# A minibinder against Photobacterium lysyl-tRNA synthetase

Target, Photobacterium lysyl-tRNA synthetase (possibly a single domain): MKLSQLKHWLKSSEGQIPKCVLTSYAGQSDYLMEIEYKHQLAPLKNEQDEMLYFQSIEQVKSLLRPLGITSVVLRIIDPYDEFSPDGQLSTCREDMIISL

Starting binder: SLATDIFFEVADIRQLFGAGSLSIDSALYNLSNAAKELRRNGHYALAQIVEDTVKKLRSMARKGISKRKILRAFRKGIVRFYKQLKKEQ

Structure prediction before any mutation:
Amino acid sequence: MKLSQLKHWLKSSEGQIPKCVLTSYAGQSDYLMEIEYKHQLAPLKNEQDEMLYFQSIEQVKSLLRPLGITSVVLRIIDPYDEFSPDGQLSTCREDMIISL
Amino acid sequence: SLATDIFFEVADIRQLFGAGSLSIDSALYNLSNAAKELRRNGHYALAQIVEDTVKKLRSMARKGISKRKILRAFRKGIVRFYKQLKKEQ
Repeated sequence: MKLSQLKHWLKSSEGQIPKCVLTSYAGQSDYLMEIEYKHQLAPLKNEQDEMLYFQSIEQVKSLLRPLGITSVVLRIIDPYDEFSPDGQLSTCREDMIISL
Repeated sequence: SLATDIFFEVADIRQLFGAGSLSIDSALYNLSNAAKELRRNGHYALAQIVEDTVKKLRSMARKGISKRKILRAFRKGIVRFYKQLKKEQ
């Protein structure tokens, strides 16, 4: 989903706010933003169809708050390590709802 | 809120450390500063959680425990912070 499409949808949705997922992958420097649209998560993209990456959650806040989006799911994904003694974590993922 | 902003900073510190943009010593220093700011502003339970996380991660680093395991312990600290933050809201 392009950022311009998101902005257009927000103006026409009469106050409905899509679920936004900010994903942190271990070992990557930037967060990936995905938007729920028609029951599926789609990456947020620029007008050149390139994925948008965020260097900090503050950059995410600066983009989303002016659009009326005041919460996001922070998703932390660690490498799968099923055989680690500490990694009793069947969960390679933690989702946290944060206020922007 | 200040507490929410510091949660963002803690998450960002982990992201930068995991990417290799911060050394473990720099990550621990930044976390310790976040805890001081929380404590100065009366967020004692949140500050304690960050301080406990710093102590755990420093111990693991001194023992030569792998970066992957340190990152998992860091994530657990973030989850504890989040749960306490939600309880206080």

All structures and binding changes described here were computed from modelled interfaces, not measured.

## Binder helix 1 and the target's Ser24–Tyr31 stretch

The binder swaps Gln15→Ala/Ala19→Gly/Ser21→Lys sharply decreased predicted affinity relative to the starting design, which served as the reference. Gln15 had hydrogen-bonded to the target's Ser24 and the backbone of Gln28 and Asp30, bonds that alanine's methyl cannot make. The variant could not be placed reliably, leaving the cause uncertain.

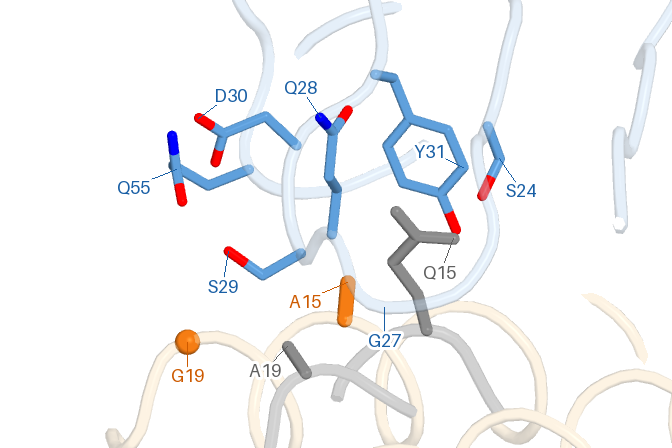
Gln15→Ala and Ala19→Gly near target Ser24 and Gly27–Tyr31, with old side chains gray, new ones orange and target residues blue. Throughout, dashed lines are the polar contacts of just the one model drawn; the description keeps to bonds found in a majority of the models.

Phe8→Met/Asp12→Trp/Gly18→His also caused a large decrease in predicted affinity, with no dependable binding mode. Asp12 had hydrogen-bonded to the target's Tyr31 and the backbone of Ile57, a polar arrangement that a bulky indole might disrupt.

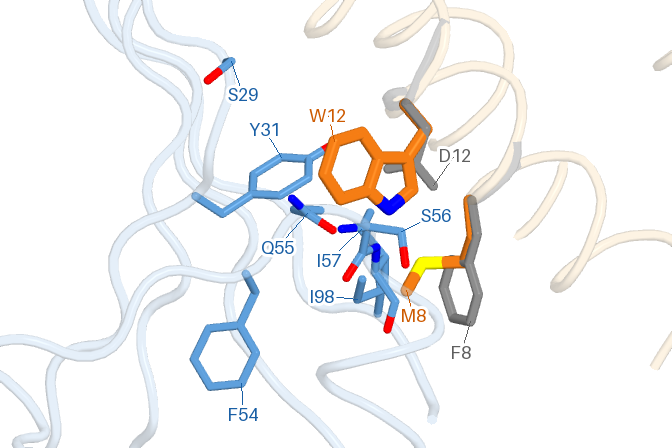
Phe8→Met and Asp12→Trp, overlaid on the reference pose, near target Tyr31, Ser56, Ile57 and Ile98.

With Asp12→Leu/Gln15→Tyr/Leu71→Asn, predicted affinity again fell steeply. The variant's placement was unresolved, but it had replaced both the carboxylate and the amide that bonded to this part of the target.

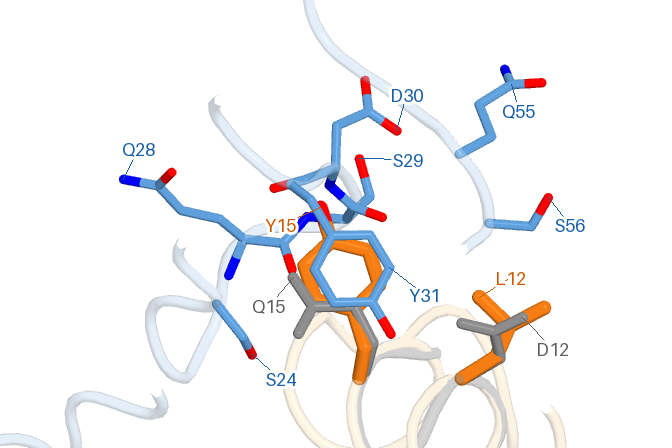
Gln15→Tyr and Asp12→Leu, overlaid on the reference pose, near target Ser24, Gln28–Tyr31 and Ser56.

## The binder's phenylalanines and helix 4 arginines

Phe8→Met/Gln15→Val/Arg75→Ile decreased predicted affinity. Met8 no longer reached the target's Leu100, and Val15 offered only nonpolar contact in place of hydrogen bonds. Ile75 stayed against the target's Ile76 but lost the salt bridge to Asp78, as did binder Arg14, although binder Arg72 gained one.

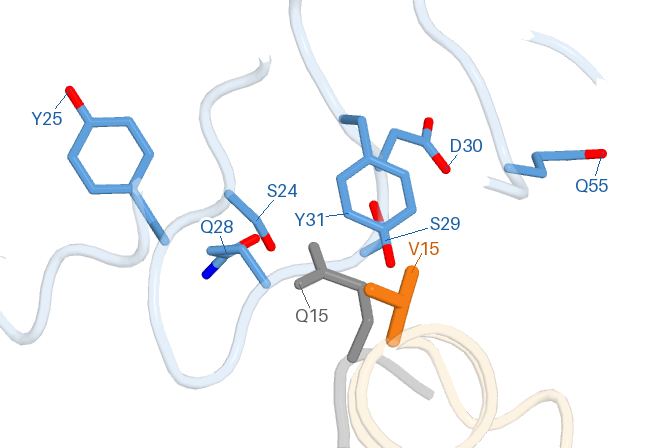
Gln15→Val beside target Ser24, Ser29 and Tyr31.

Predicted affinity was essentially unchanged by Phe8→Ser/Arg72→Asn/Lys76→Val, and the reference stood. Ser8 retained the target's Ile57 but gave up Ile98 and Leu100, while Asn72 lost the salt bridge to Asp81. Either these contacts mattered little, or relief of a repulsion between binder Asp5 and target Glu58 offset their loss.

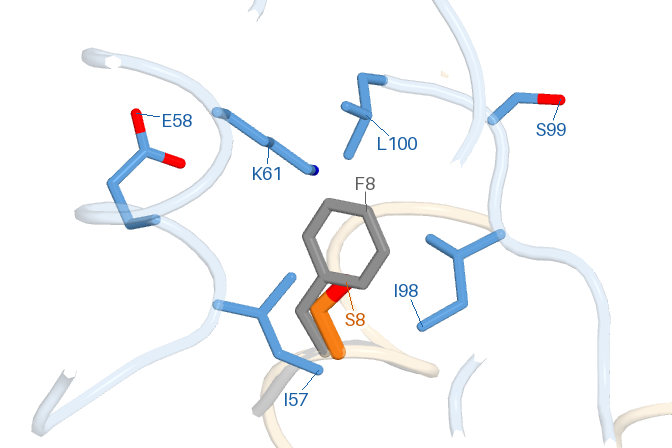
Phe8→Ser near target Ile57, Ile98 and Leu100.

Phe7→Leu/Asp12→Tyr/Arg72→Tyr brought a decrease in predicted affinity. The smaller Leu7 lost the target's Leu74, and Tyr72 found no stable partner. Tyr12 bonded to the target's Asp30 but not to the Ile57 backbone, and the binder shifted, suggesting that the ring did not fit aspartate's place.

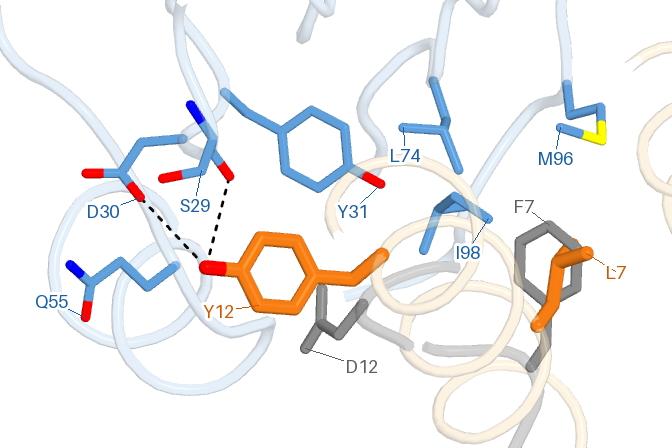
Asp12→Tyr and Phe7→Leu near target Asp30, Tyr31, Leu74, Met96 and Ile98.

Predicted affinity also decreased for Phe8→Asn/Arg75→Glu/Lys86→Asp. Asn8 touched only the target's Ile57, and Asp86 lost lysine's bond to the Ile97 backbone. Since a similar loss at position 8 had been tolerated, a likelier culprit was Glu75, which put negative charge beside the target's Asp78.

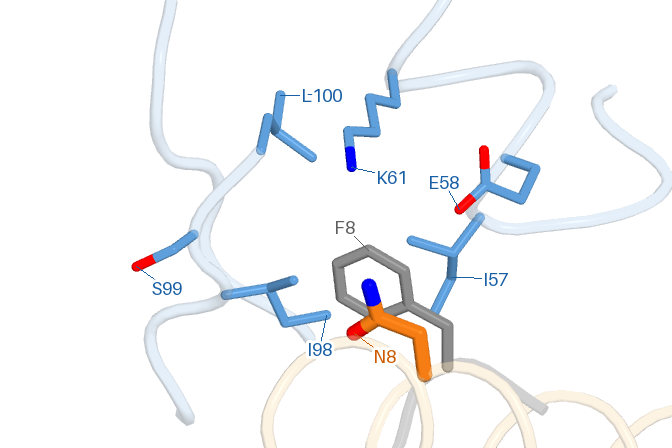
Phe8→Asn near target Ile57, Ile98 and Leu100.

## Along helix 1 and into the binder's loop

Thr4→Asn/Gln15→Ala/Ser21→Lys increased predicted affinity, and this variant became the reference. The amide of Asn4 hydrogen-bonded to the backbone of the target's Ser99, which threonine had only grazed. Ala15 lay against the target's Ser29, and Lys21 reached from the binder's loop to bond with that serine. Gln15's hydrogen bonds were therefore dispensable here. The first variant had shared two of these swaps, so the difference lay in gaining Asn4, keeping Ala19, or both.

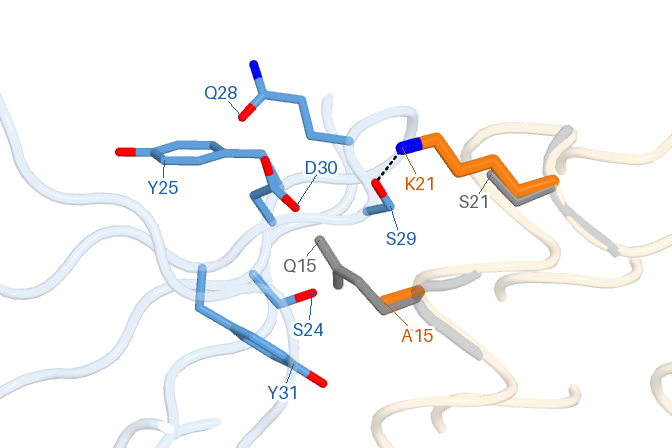
Gln15→Ala and Ser21→Lys beside target Ser24 and Gln28–Tyr31.

A large decrease in predicted affinity followed Phe7→Ile/Asp12→Ser/Leu71→Ile. Ile7 fell short of the target's Leu74. Ser12 kept a hydrogen bond to the target's Tyr31 but lost Ser56 and the Ile57 backbone, probably because it was too short to span the site. Binder Asn4 also lost its bond, and Ile71's new contacts with the target's Ala26 and Pro79 did not compensate.

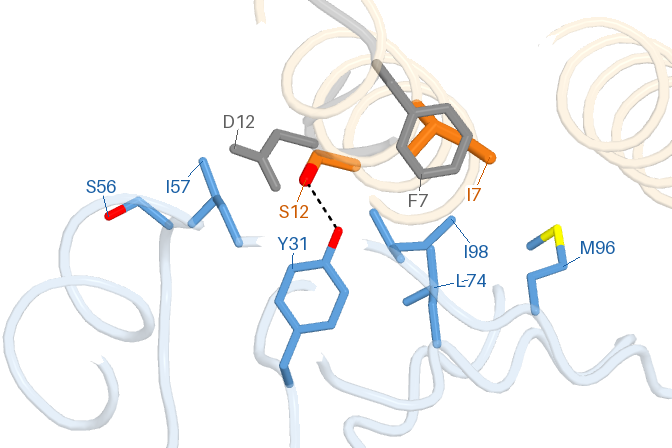
Phe7→Ile and Asp12→Ser near target Tyr31, Ser56, Ile57 and Leu74.

Ala11→Gln/Ala15→Ser/Ala19→Gly lowered predicted affinity sharply and left no trustworthy model of the complex. The three alanines had sat close to the target's Gln28, Ser29 and Tyr31. A long polar glutamine may have been hard to accommodate there, and serine and glycine favor helices less than alanine does.

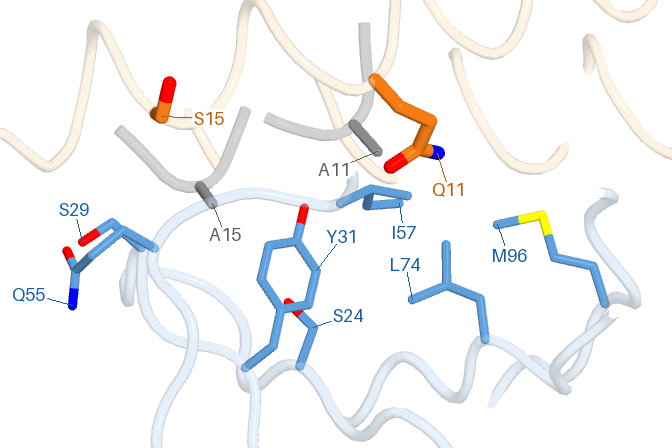
Ala11→Gln and Ala15→Ser near target Ser29, Tyr31, Ile57 and Leu74.

For Phe8→Met/Leu16→Ala/Arg75→Ala, predicted affinity dropped heavily. Met8 exchanged the target's Leu100 for Ile98, and Ala16 lost only a marginal contact. Ala75 gave up the salt bridge to the target's Asp78 and contacts with Cys92 and Glu94. The binder moved, consistent with arginine having held helix 4 in position.

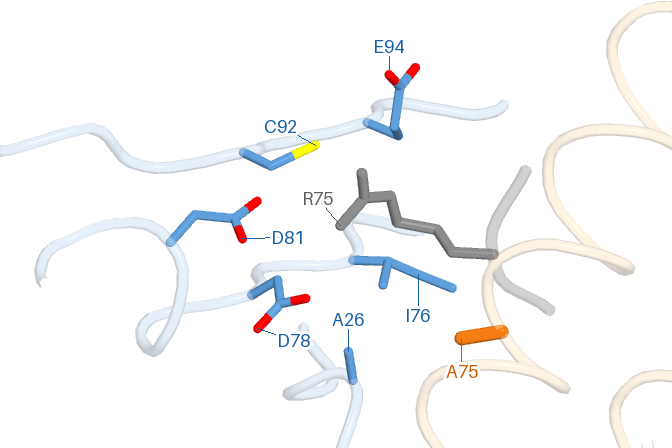
Arg75→Ala near target Ile76, Asp78, Cys92 and Glu94.

Ala11→Val/Leu16→Gln/Lys69→Arg raised predicted affinity, and all three swaps entered the reference. Where alanine had made only a backbone hydrogen bond, valine's branched side chain nestled against the target's Tyr31, Ile57 and Leu74. Gln16 and Arg69 had little or no target contact, so filling this hydrophobic pocket was the most plausible source of the gain.

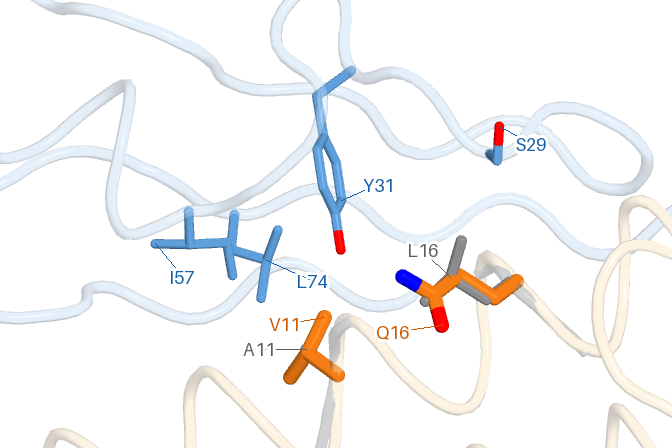
Ala11→Val and Leu16→Gln near target Ser29, Tyr31, Ile57 and Leu74.

## Helix 4 and the rim of the interface

Leu71→Phe/Arg72→Tyr/Arg75→Trp produced a steep decrease in predicted affinity. All three rings found target surface: Phe71 at Ala26 and Asp78, Tyr72 at Tyr80 and Cys92, and Trp75 at Ile76, Cys92 and Glu94. Yet two positive charges and Arg75's salt bridge were gone, suggesting that aromatic bulk could not replace charge pairing on this acidic patch.

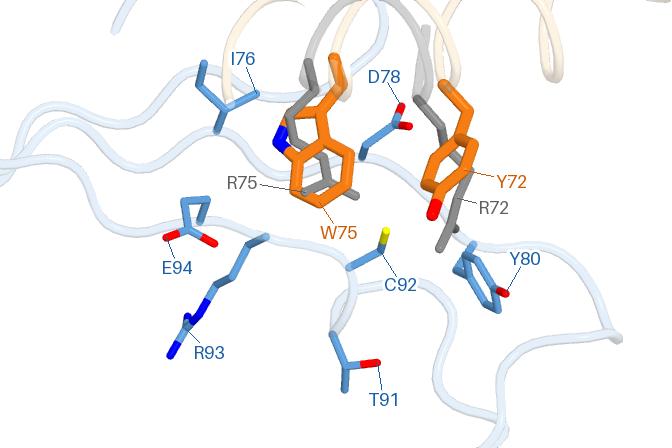
Arg75→Trp and Arg72→Tyr near target Ile76, Asp78, Tyr80, Cys92 and Glu94.

Predicted affinity increased with Ala19→Gly/Lys76→Glu/Lys86→Gln, which became the new reference. Gly19 only skimmed the target's Gly27–Ser29, and neither Glu76 nor Gln86 engaged the target steadily. Binder Val11 gained a backbone hydrogen bond to the target's Tyr31 and Ala15 settled against that residue, while Lys21 lost its bond to Ser29. Helix 1 may have seated more closely, but the contacts did not clearly explain the gain. Glycine at 19, present in two earlier losses, was evidently acceptable in this setting.

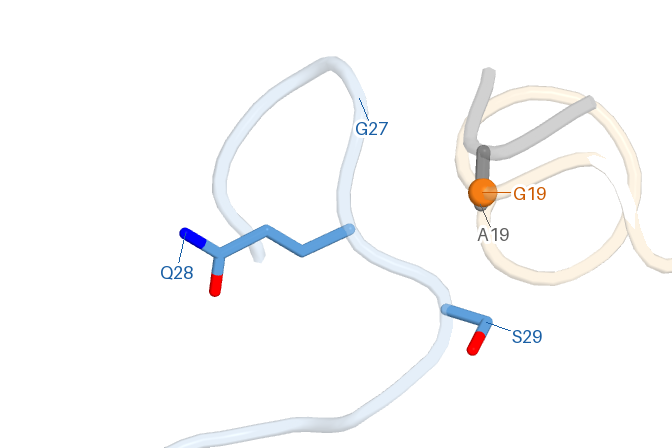
Ala19→Gly beside target Gly27, Gln28 and Ser29.

## Around the target's Tyr31 and Met96–Ile98

Asp12→Ser/Ala15→Asp/Val79→Ala greatly decreased predicted affinity, and no reliable complex emerged. The swaps removed the carboxylate at 12, put a charge where a methyl had met the target's Ser29 and Tyr31, and trimmed the valine that had rested on Glu94. Any of these could have contributed.

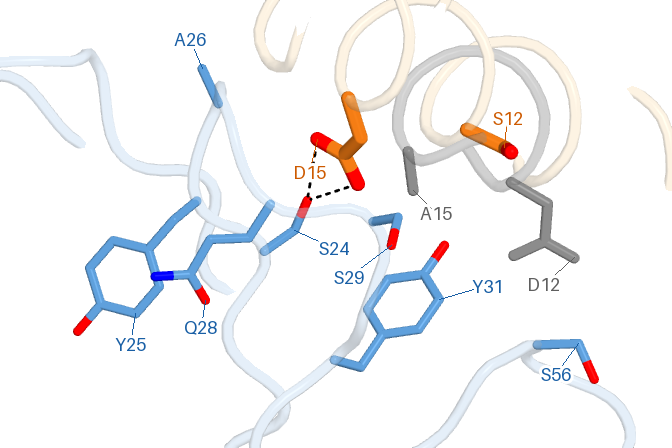
Ala15→Asp and Asp12→Ser near target Ser24, Ser29, Tyr31 and Ser56.

Phe7→Tyr/Gly19→Ser/Arg68→Trp led to lower predicted affinity. Tyr7 hydrogen-bonded to the backbone of the target's Ile97 but left Leu74, perhaps because its hydroxyl drew the ring out of the hydrophobic site. Ser19 touched the target's Gln28 and Ser29, and Trp68 traded Pro79 for Tyr80. The binder's salt bridges also rearranged, so the loss could not be assigned to one swap.

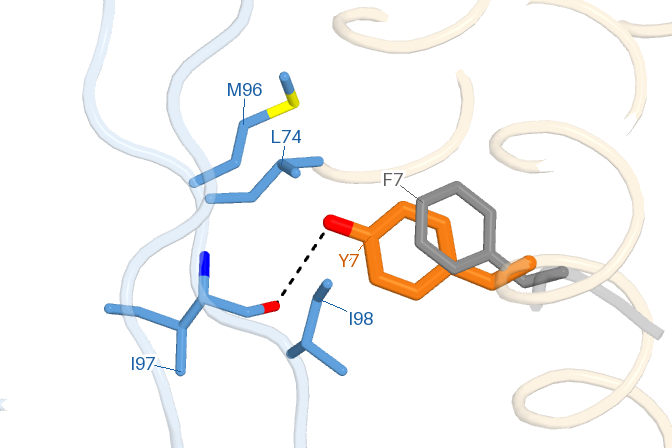
Phe7→Tyr near target Leu74 and Met96–Ile98.

With Asp12→Tyr/Ala15→Ser/Tyr82→Val, predicted affinity fell sharply and the binding mode became uncertain. Besides Asp12's network, the variant gave up Tyr82, which had lain along the target's Met96 and Ile97 and bonded to the Ile97 backbone. Valine has neither that reach nor a hydroxyl.

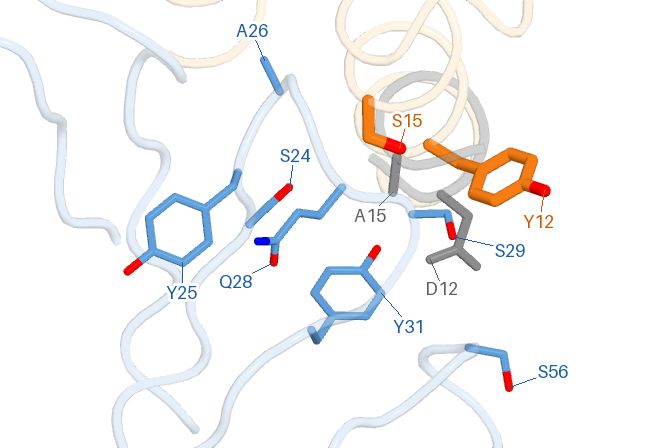
Ala15→Ser and Asp12→Tyr near target Ser24, Ser29, Tyr31 and Ser56.

## The whole interface

The best design was the reference established by Ala19→Gly/Lys76→Glu/Lys86→Gln, which also carried Thr4→Asn/Gln15→Ala/Ser21→Lys and Ala11→Val/Leu16→Gln/Lys69→Arg. Its interface was modelled with confidence, and its predicted affinity was far above that of the start.

Final binder: SLANDIFFEVVDIRAQFGGGKLSIDSALYNLSNAAKELRRNGHYALAQIVEDTVKKLRSMARKGISKRRILRAFREGIVRFYKQLQKEQ

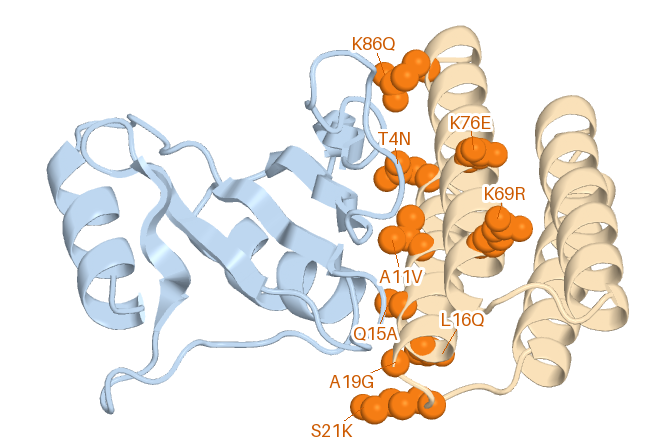
The final complex, with the target pale blue, the binder pale orange and side chains that differ from the start as orange spheres.

Because swaps always came in groups, the preferences at single positions remained inferences. On binder helix 1, the predictions favored aspartate at 12, bonded to the target's Tyr31 and Ile57 backbone; every variant replacing it lost ground. They also favored a compact hydrophobe at 11 and phenylalanine at 7, both reaching the target's Leu74, along with alanine at 15 and an amide at 4 for the target's Ser99 backbone. Phe8 and Arg72 appeared less essential.

On helix 4, the predictions favored arginine at 75, paired with the target's Asp78 alongside binder Arg14. Ile78 and Tyr82 covered the target's Met96, though their importance was less well tested. The changes to avoid were replacing Asp12, removing or reversing the charge at 75, and putting long polar or charged side chains at 11 or 15 in place of the small hydrophobes facing the target's Tyr31.